The target is an inorganic diphosphatase from Terriglobia, an enzyme that splits pyrophosphate into phosphate. The site spans strands, loops and a helical stretch, where aromatic and aliphatic side chains lie among charged ones.

Target sequence: MADLTTLPNQLDPSNSTCRAIIETPKGSRNKFDYDPDSNLFILAGLLPEGMMFPFDFGFIPSTHGEDGDPLDIMVLMDAPAHVGCLIDVRIIGIIEADQTQDGKTERNSRILGAAIHSYEHENLMTVSDVSKTLLSQVEEFFVSYNKQRGKRFRITDTGGPKKALRYLKKGIRAYQDAKK

Starting binder, a nanobody: AVQLQASGGGFVQPGGSLRLSCAASGFVDIIVGIGWFRQAPGKEREFVSAIRWLAGVAYYADSVKGRFTISRDNSKNTVYLQMNSLRAEDTATYYCAALVDEFKSLRVLKSYDYWGQGTQVTVSS

In silico complex, binder last:
């Protein structure tokens, strides 16, 4: 079986669309990660009772973040995907956040996308189209998660699809450079 | 909070072996993984090896692959680093660390939230 991290992402900059592999479905209390070495989706973590993912979470193949892992993506879908599903997504934005522990602050960026085939999300073109309630649920998920680990989490900025594409293109270039 | 105790360092000849231990205590339920990092005098701290807490999947820096083996004893909340075929360039202070954020990479020093005290490894003829 082929390493899923090497699949084509099929980025179309003109439409802001690409492909993503879902690791952890919306509603899951379990966090699953793809492990390329074993070619399995493994149980990486367990959320506290009463918490669950408010979005499908996965990665964009053929990308490298600063840590060498593929770039993460949060996907808005009508219904949860299964672990390992390949889906077509529209890139609608990027969420910037700070995580603070013991006075030390670290910045995080996460891409936000919407499934192309979605009745509930078909009109989302940019993060400003996302309801404030949904963005609040996303923020509160990470706030609660980080609080359990002794960290404060705060969304500091949201960017539109152009900013998200710049971030994604950096990840694609990093992946291509690592292959040389 | 999580507390980590690293031990097992010492002096060894090139080609020799040592086994480091990292015992975790406190609120261990939040641990995602344990990593080993090392720092030689005048150098930056660098990744050596890491293991996922639940799945037991191991990762290694290229410089130690085939020589070092990381493992976990579930009953003791302890991670071991078996270091074989030691070289002079392996001389460093070795630190274990705990990652508690499932959204972070086990290979990245900045991802780790809790750090143990170092244990010295010296490889010299």
């Amino acid at each position: 079986m082929a390493d899923l991290t090497t699949l084509p992402n099929q980025l179309d900059p003109s439409n802001s669309t690409c492909r993503a592999i879902i690791e952890t479905p919306k509603g899951s209390r379990n966090k699953f990660d793809y492990d390329p070495d074993s070619n399995l989706f493994i149980l990486a973590g367990l959320l506290p009772e009463g918490m669950m993912f408010p979005f499908d979470f996965g990665f964009i193949p053929s990308t490298h973040g600063e840590d060498g892992d593929p770039l993460d993506i949060m996907v808005l879908m009508d219904a949860p995907a299964h672990v390992g599903c390949l889906i077509d997504v529209r890139i609608i934005g990027i969420i910037e956040a700070d995580q603070t522990q013991d006075g030390k602050t670290e910045r995080n960026s996460r891409i936000l996308g919407a499934a192309i085939h979605s009745y509930e999300h078909e009109n989302l073109m940019t993060v400003s189209d996302v309801s404030k309630t949904l963005l609040s649920q996303v923020e509160e998920f990470f706030v609660s998660y980080n609080k359990q680990r002794g960290k404060r989490f705060r969304i500091t900025d949201t960017g539109g699809p152009k900013k998200a594409l710049r971030y994604l293109k950096k990840g694609i270039r990093a992946y291509q450079d690592a292959k040389k | 909070a999580v507390q980590l105790q690293a031990s097992g360092g010492g002096f060894v000849q090139p080609g020799g072996s040592l086994r480091l231990s990292c015992a975790a205590s406190g609120f261990v339920d939040i641990i995602v993984g344990i990593g080993w990092f090392r720092q030689a005098p005048g150098k930056e701290r660098e990744f050596v090896s890491a293991i996922r807490w639940l799945a037991g999947v191991a990762y290694y820096a290229d410089s130690v692959k085939g020589r070092f083996t990381i493992s976990r004893d579930n009953s003791k909340n302890t991670v071991y680093l078996q270091m074989n075929s030691l070289r002079a360039e392996d001389t460093a202070t070795y630190y274990c660390a705990a990652l508690v954020d499932e959204f972070k990479s086990l290979r990245v020093l900045k991802s780790y939230d809790y750090w143990g005290q170092g244990t010295q490894v010296t490889v010299s003829s």

Every structure here is modelled, and every verdict on binding comes from a computed assessment of the interface rather than a measurement. Numbering runs sequentially along each chain, not by an antibody scheme. The nanobody meets the target mainly through its CDR2 and CDR3 loops. All mutations are in the binder, and each mutant is made from and compared with the current lead, initially the starting design.

## Mutant 1: S105->F

S105 in CDR3 rests against target D67. Phenylalanine here is predicted to impair binding severely. No reliable pose emerges, but the ring may be too bulky to fit beside this acidic loop.

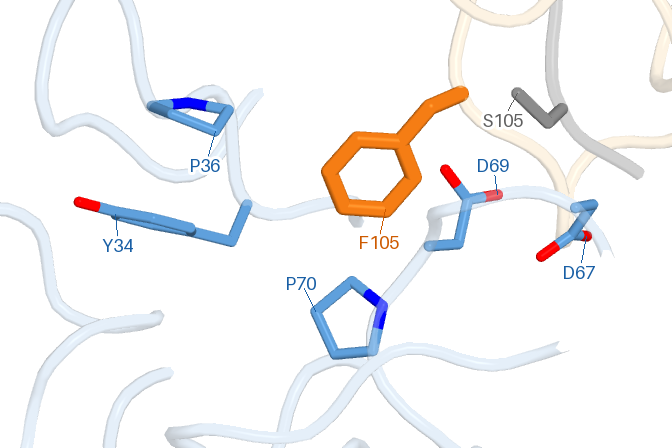
S105->F, with the old side chain gray, the new one orange and target residues, including D67, D69 and P70, blue. Throughout, dashed lines are the polar contacts of just the one model drawn; the description keeps to bonds found in a majority of the models.

## Mutant 2: E102->K and F103->D

In CDR3, E102 forms a salt bridge with target R149 and hydrogen-bonds to target K31, L46 and Y145. F103 nestles among target K31, F53, F57, F141, F142 and Y145. With both replaced, predicted binding is far weaker, and the pose is uncertain. A positive charge near basic residues and a carboxylate in an aromatic pocket could each be responsible.

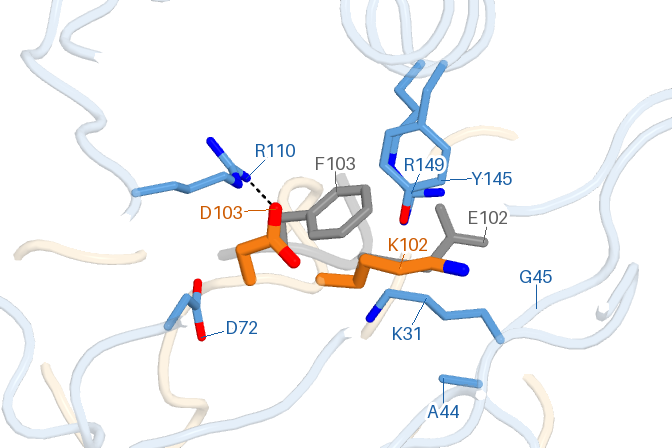
E102->K and F103->D near target K31, R110, Y145 and R149.

## Mutant 3: F27->Y and K110->N

F27 in CDR1 only grazes target Q148, as K110 in CDR3 does target E106. The pair is predicted to be tolerated, with binding about the same. Y27 makes no lasting contact and N110 still brushes E106, suggesting that both positions are peripheral.

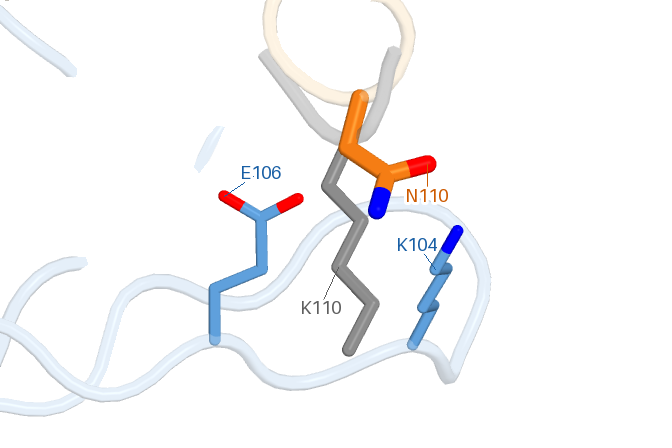
K110->N beside target K104 and E106.

## Mutant 4: K104->W and S105->Y

Binder K104 in CDR3 forms a salt bridge with target E106, while S105 lies against target D67. The predicted effect of two aromatic replacements is strongly negative. Their contacts cannot be assigned; the lost charge pair, crowding at position 105, or both may be to blame.

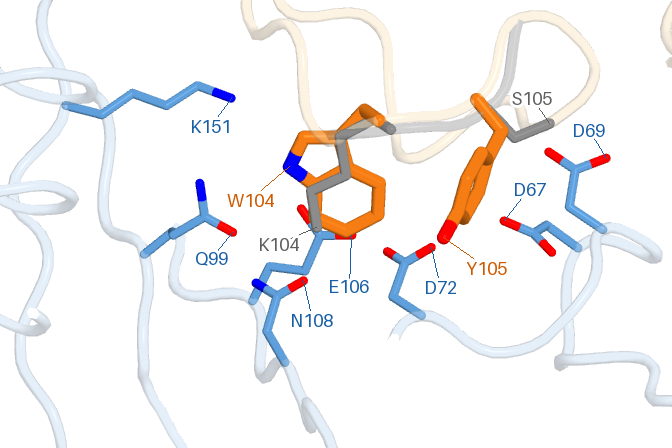
K104->W and S105->Y, overlaid on the current lead's pose, near target D67, D69 and E106.

## Mutant 5: D101->E

D101 in CDR3 hydrogen-bonds to target Q99 and forms a salt bridge with target K151. The glutamate mutant is predicted to bind much more weakly and has no dependable pose. Since the charge is unchanged, the extra methylene probably misplaces the carboxylate.

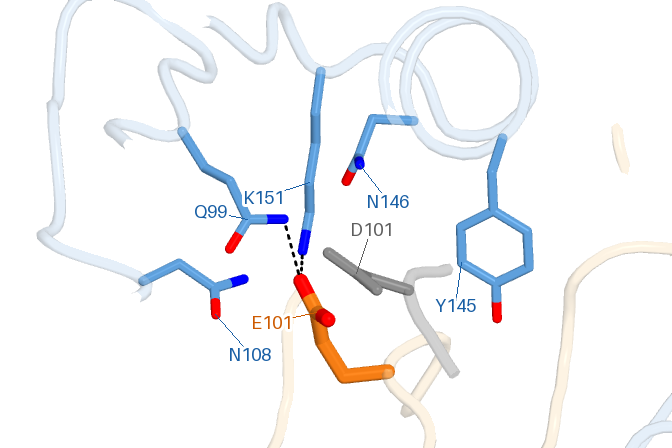
D101->E among target Q99, Y145 and K151.

## Mutant 6: Y114->N

Y114, at the end of CDR3, has only glancing contact with target Q101 and R149. Asparagine leaves predicted binding essentially unchanged. It finds no steady partner, so the ring apparently adds little to the interface.

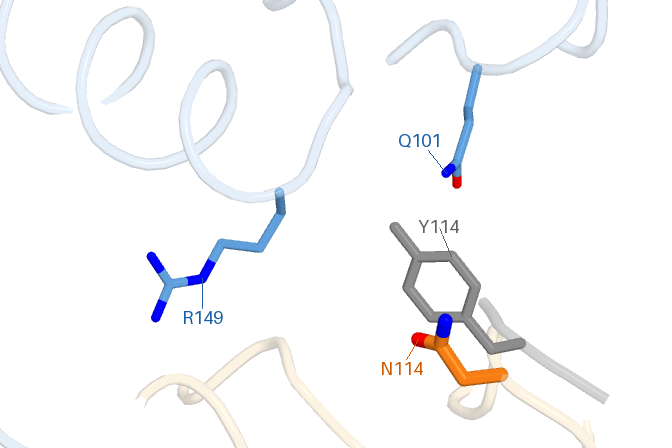
Y114->N beside target Q101 and R149.

## Mutant 7: E102->R

E102 lies against target K31, G45 and Y145 while pairing with target R149. Arginine here is predicted to be highly damaging. The pose is unresolved, but a large cation between K31 and R149 would plausibly be repelled.

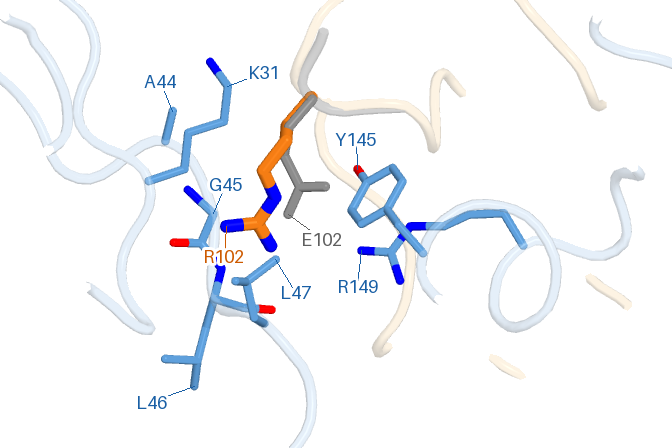
E102->R, superimposed on the current lead's pose, near target K31, Y145 and R149.

## Mutant 8: I30->R and F103->Q

I30 in CDR1 skims target Q148 and R149, and F103 occupies the aromatic pocket. Together, the mutations are predicted to impair binding greatly, leaving no trustworthy pose. Polar glutamine may fill the pocket poorly, and arginine may repel R149, but their effects cannot be separated.

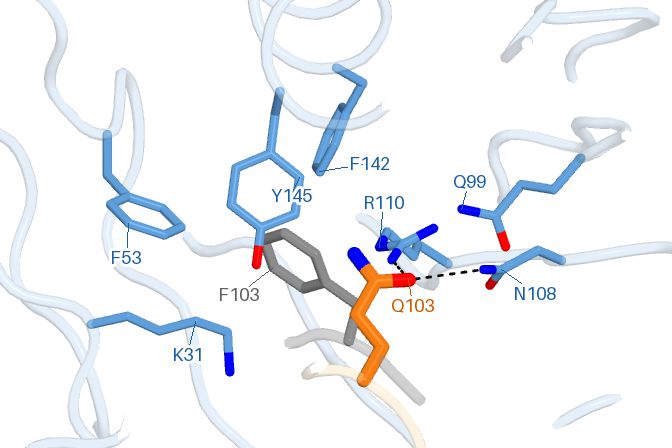
F103->Q among target K31, F53, F142 and Y145.

## Mutant 9: V57->L

V57 in CDR2 leans on target I42. The predicted effect of leucine is neutral. L57 keeps the same contact, suggesting that either aliphatic side chain covers this hydrophobic spot adequately.

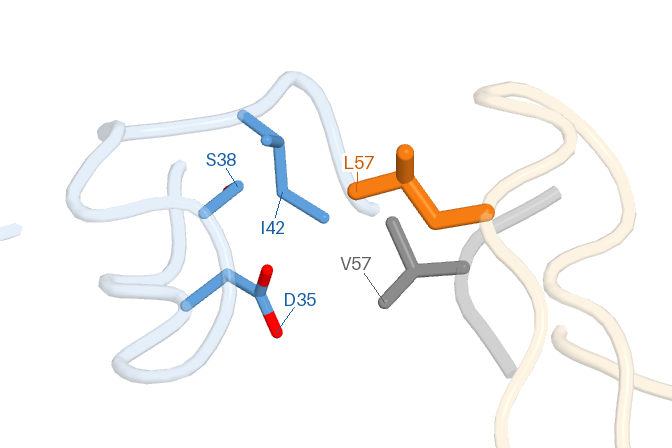
V57->L near target D35, S38 and I42.

## Mutant 10: A55->Y

A55 in CDR2 also touches target I42. Predicted binding is weaker with tyrosine. Its contacts are uncertain, though a space that suits a methyl group may not accommodate a phenol ring.

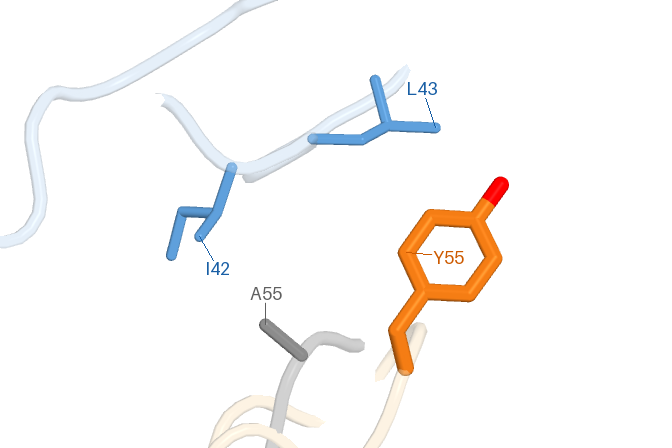
A55->Y beside target I42 and L43.

## Mutant 11: D101->L

Leucine replaces the CDR3 aspartate that links target Q99 and K151. The mutant is predicted to bind far more weakly and cannot be placed reliably. Leucine's side chain can form neither a hydrogen bond nor a salt bridge, which likely explains the loss.

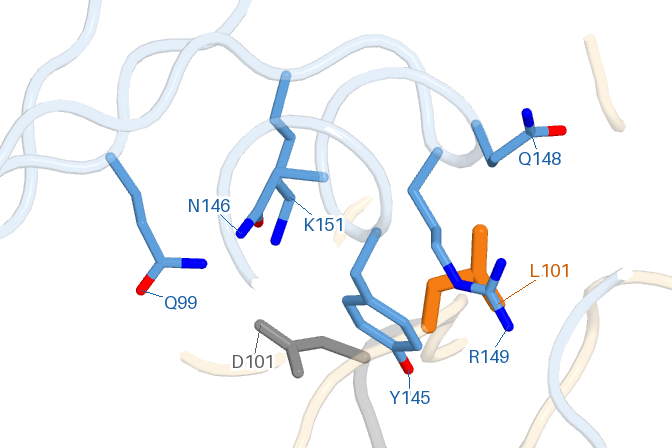
D101->L, overlaid on the current lead's pose, near target Q99, Y145 and K151.

## Mutant 12: D113->Y

D113, late in CDR3, makes another salt bridge with target K151. Tyrosine is predicted to impair binding. No clear pose shows why, but removing a negative charge beside that lysine is a reasonable explanation.

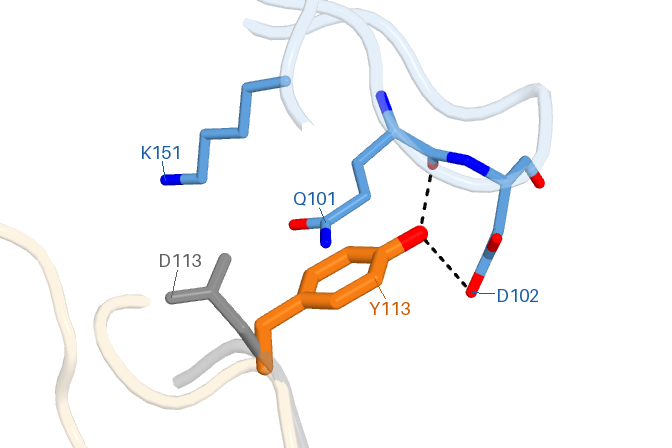
D113->Y near target Q101, D102 and K151.

## Mutant 13: D101->Q and V108->Y

Within CDR3, D101 engages target Q99 and K151, and V108 sits against target D67. This combination is predicted to be very damaging, and its pose is unsettled. Glutamine is longer than aspartate and uncharged, consistent with the earlier losses at position 101, although the bulky tyrosine may contribute.

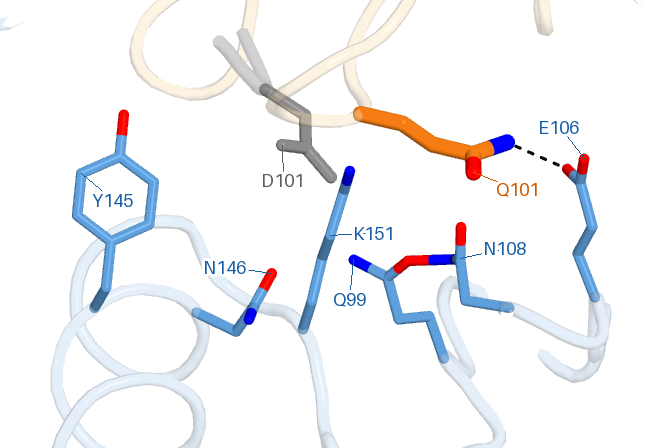
D101->Q among target Q99, Y145 and K151.

## Mutant 14: F103->I

F103 lies in the pocket formed by the target's phenylalanines, Y145 and K31. With isoleucine, predicted binding is much weaker, and no firm contacts can be read. Hydrophobicity alone seems insufficient: a shorter, branched side chain probably cannot match the reach and flat face of the ring.

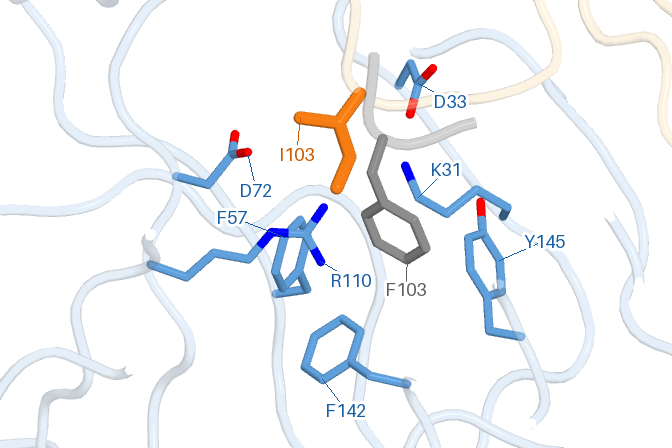
F103->I among target K31, F57, F142 and Y145.

## Mutant 15: L54->M

L54 in CDR2 lies over target L43 and G45. The methionine mutant is predicted to bind about as tightly as the current lead. M54 keeps both contacts, although binder A55 loses touch with target I42. Either nonpolar side chain appears to serve.

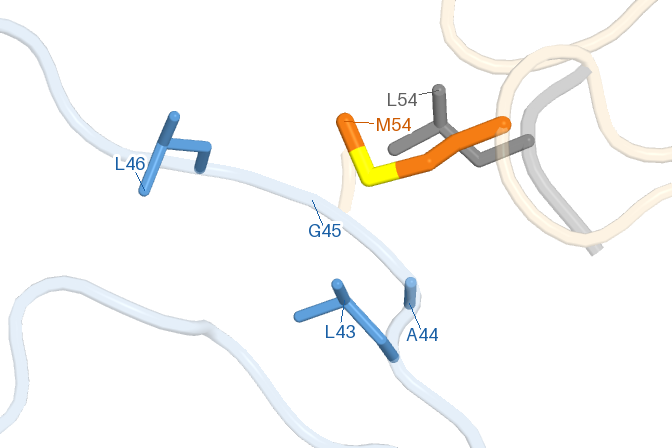
L54->M along target L43, A44, G45 and L46.

## Mutant 16: R52->Y

R52 in CDR2 forms a salt bridge with target D33 and touches target I42. Tyrosine is predicted to improve binding, and this mutant becomes the current lead. Y52 hydrogen-bonds to D33, keeps the I42 contact and also reaches target A44. Its ring probably covers this nonpolar patch better, while its hydroxyl still gives the aspartate a partner.

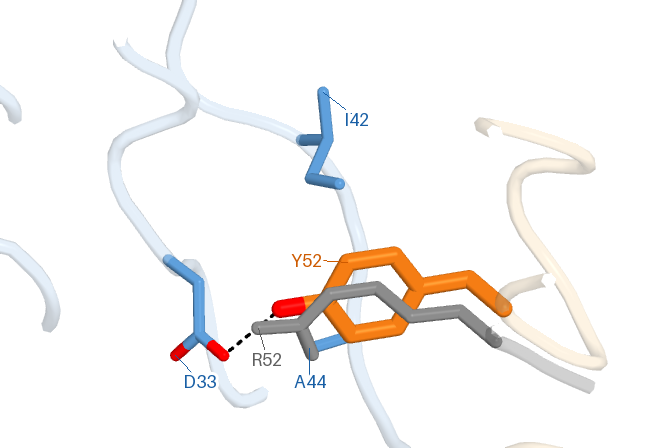
R52->Y beside target D33, I42 and A44.

## Mutant 17: D101->E and E102->D

In the current lead, which carries Y52, D101 only brushes target Q99, Y145 and K151. E102 still contacts target K31, G45 and Y145 and pairs with target R149. Swapping the two acids has a strongly negative predicted effect and leaves the pose in doubt. Charge is conserved, which points to geometry. D101->E was already damaging alone, so the cost of E102->D is unknown.

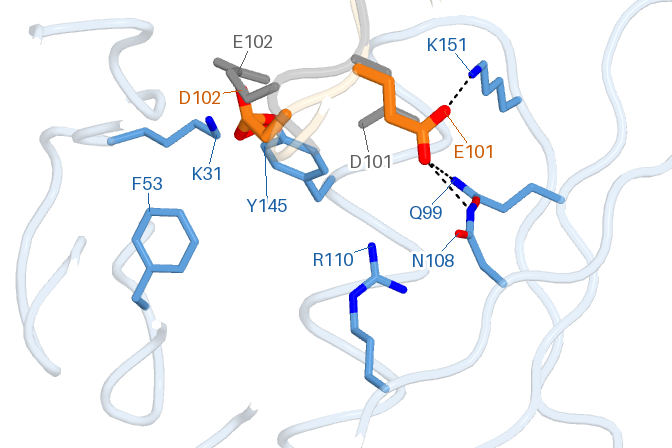
D101->E and E102->D near target K31, Q99, Y145 and K151.

## Mutant 18: E102->M and S105->P

E102 holds its salt bridge with target R149 and a side-chain hydrogen bond to target Y145. S105 touches target D67 and, in the current lead, hydrogen-bonds to target D69. The double mutant is predicted to bind far more tightly and becomes the current lead.

M102 gives up the carboxylate's bonds but keeps the backbone hydrogen bonds to target K31 and Y145. It still lies against both and target G45, and now packs against target L46 and L47 too. P105 stays beside D67 without the bond to D69. Elsewhere, binder R107 gains a salt bridge with target D37, while binder A55 and V108 lose their contacts with target I42 and D67, respectively.

Methionine may suit the leucine-lined surface better than glutamate does, and proline may stiffen CDR3 in a useful shape. Neither is tested alone, so the gain belongs to the pair.

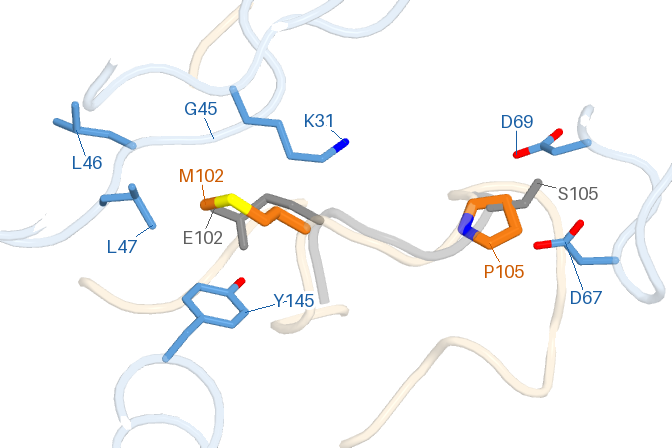
E102->M and S105->P among target K31, L46, L47, D67, D69 and Y145.

## The final design

The best design overall is mutant 18, which carries R52->Y, E102->M and S105->P. Its modelled interface is confident, and its predicted binding is much stronger than that of the starting design.

Final sequence: AVQLQASGGGFVQPGGSLRLSCAASGFVDIIVGIGWFRQAPGKEREFVSAIYWLAGVAYYADSVKGRFTISRDNSKNTVYLQMNSLRAEDTATYYCAALVDMFKPLRVLKSYDYWGQGTQVTVSS

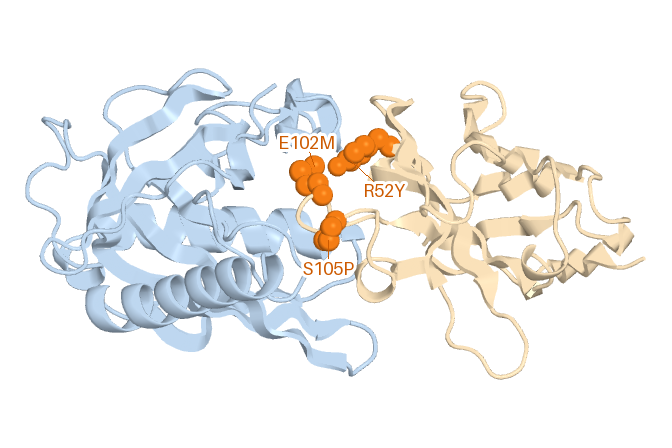
The final complex, with the target pale blue, the binder pale orange and the side chains changed from the start as orange spheres.

## What this target wants

The predictions favor an interface centred on CDR3, with phenylalanine at binder position 103 in the aromatic pocket and aspartate at 101 facing target Q99 and K151. Binder D113 gives K151 another acidic partner. Methionine at 102, reaching target L46 and L47, is favored together with proline at 105. Binder K104 and R107 add modelled salt bridges with target E106 and D37, though neither is tested in isolation.

In CDR2, the predictions favor tyrosine at 52, which combines nonpolar packing with a hydrogen bond to target D33. They accept leucine or methionine at 54 and valine or leucine at 57. The peripheral binder positions 27, 110 and 114 tolerate the changes tried.

The predictions argue against large aromatics at binder positions 55, 105 and 113, a positive charge at 102, and loss of the ring at 103. They also disfavor every replacement tried for D101, even glutamate, so a binder appears to need both the charge and the short reach of aspartate there.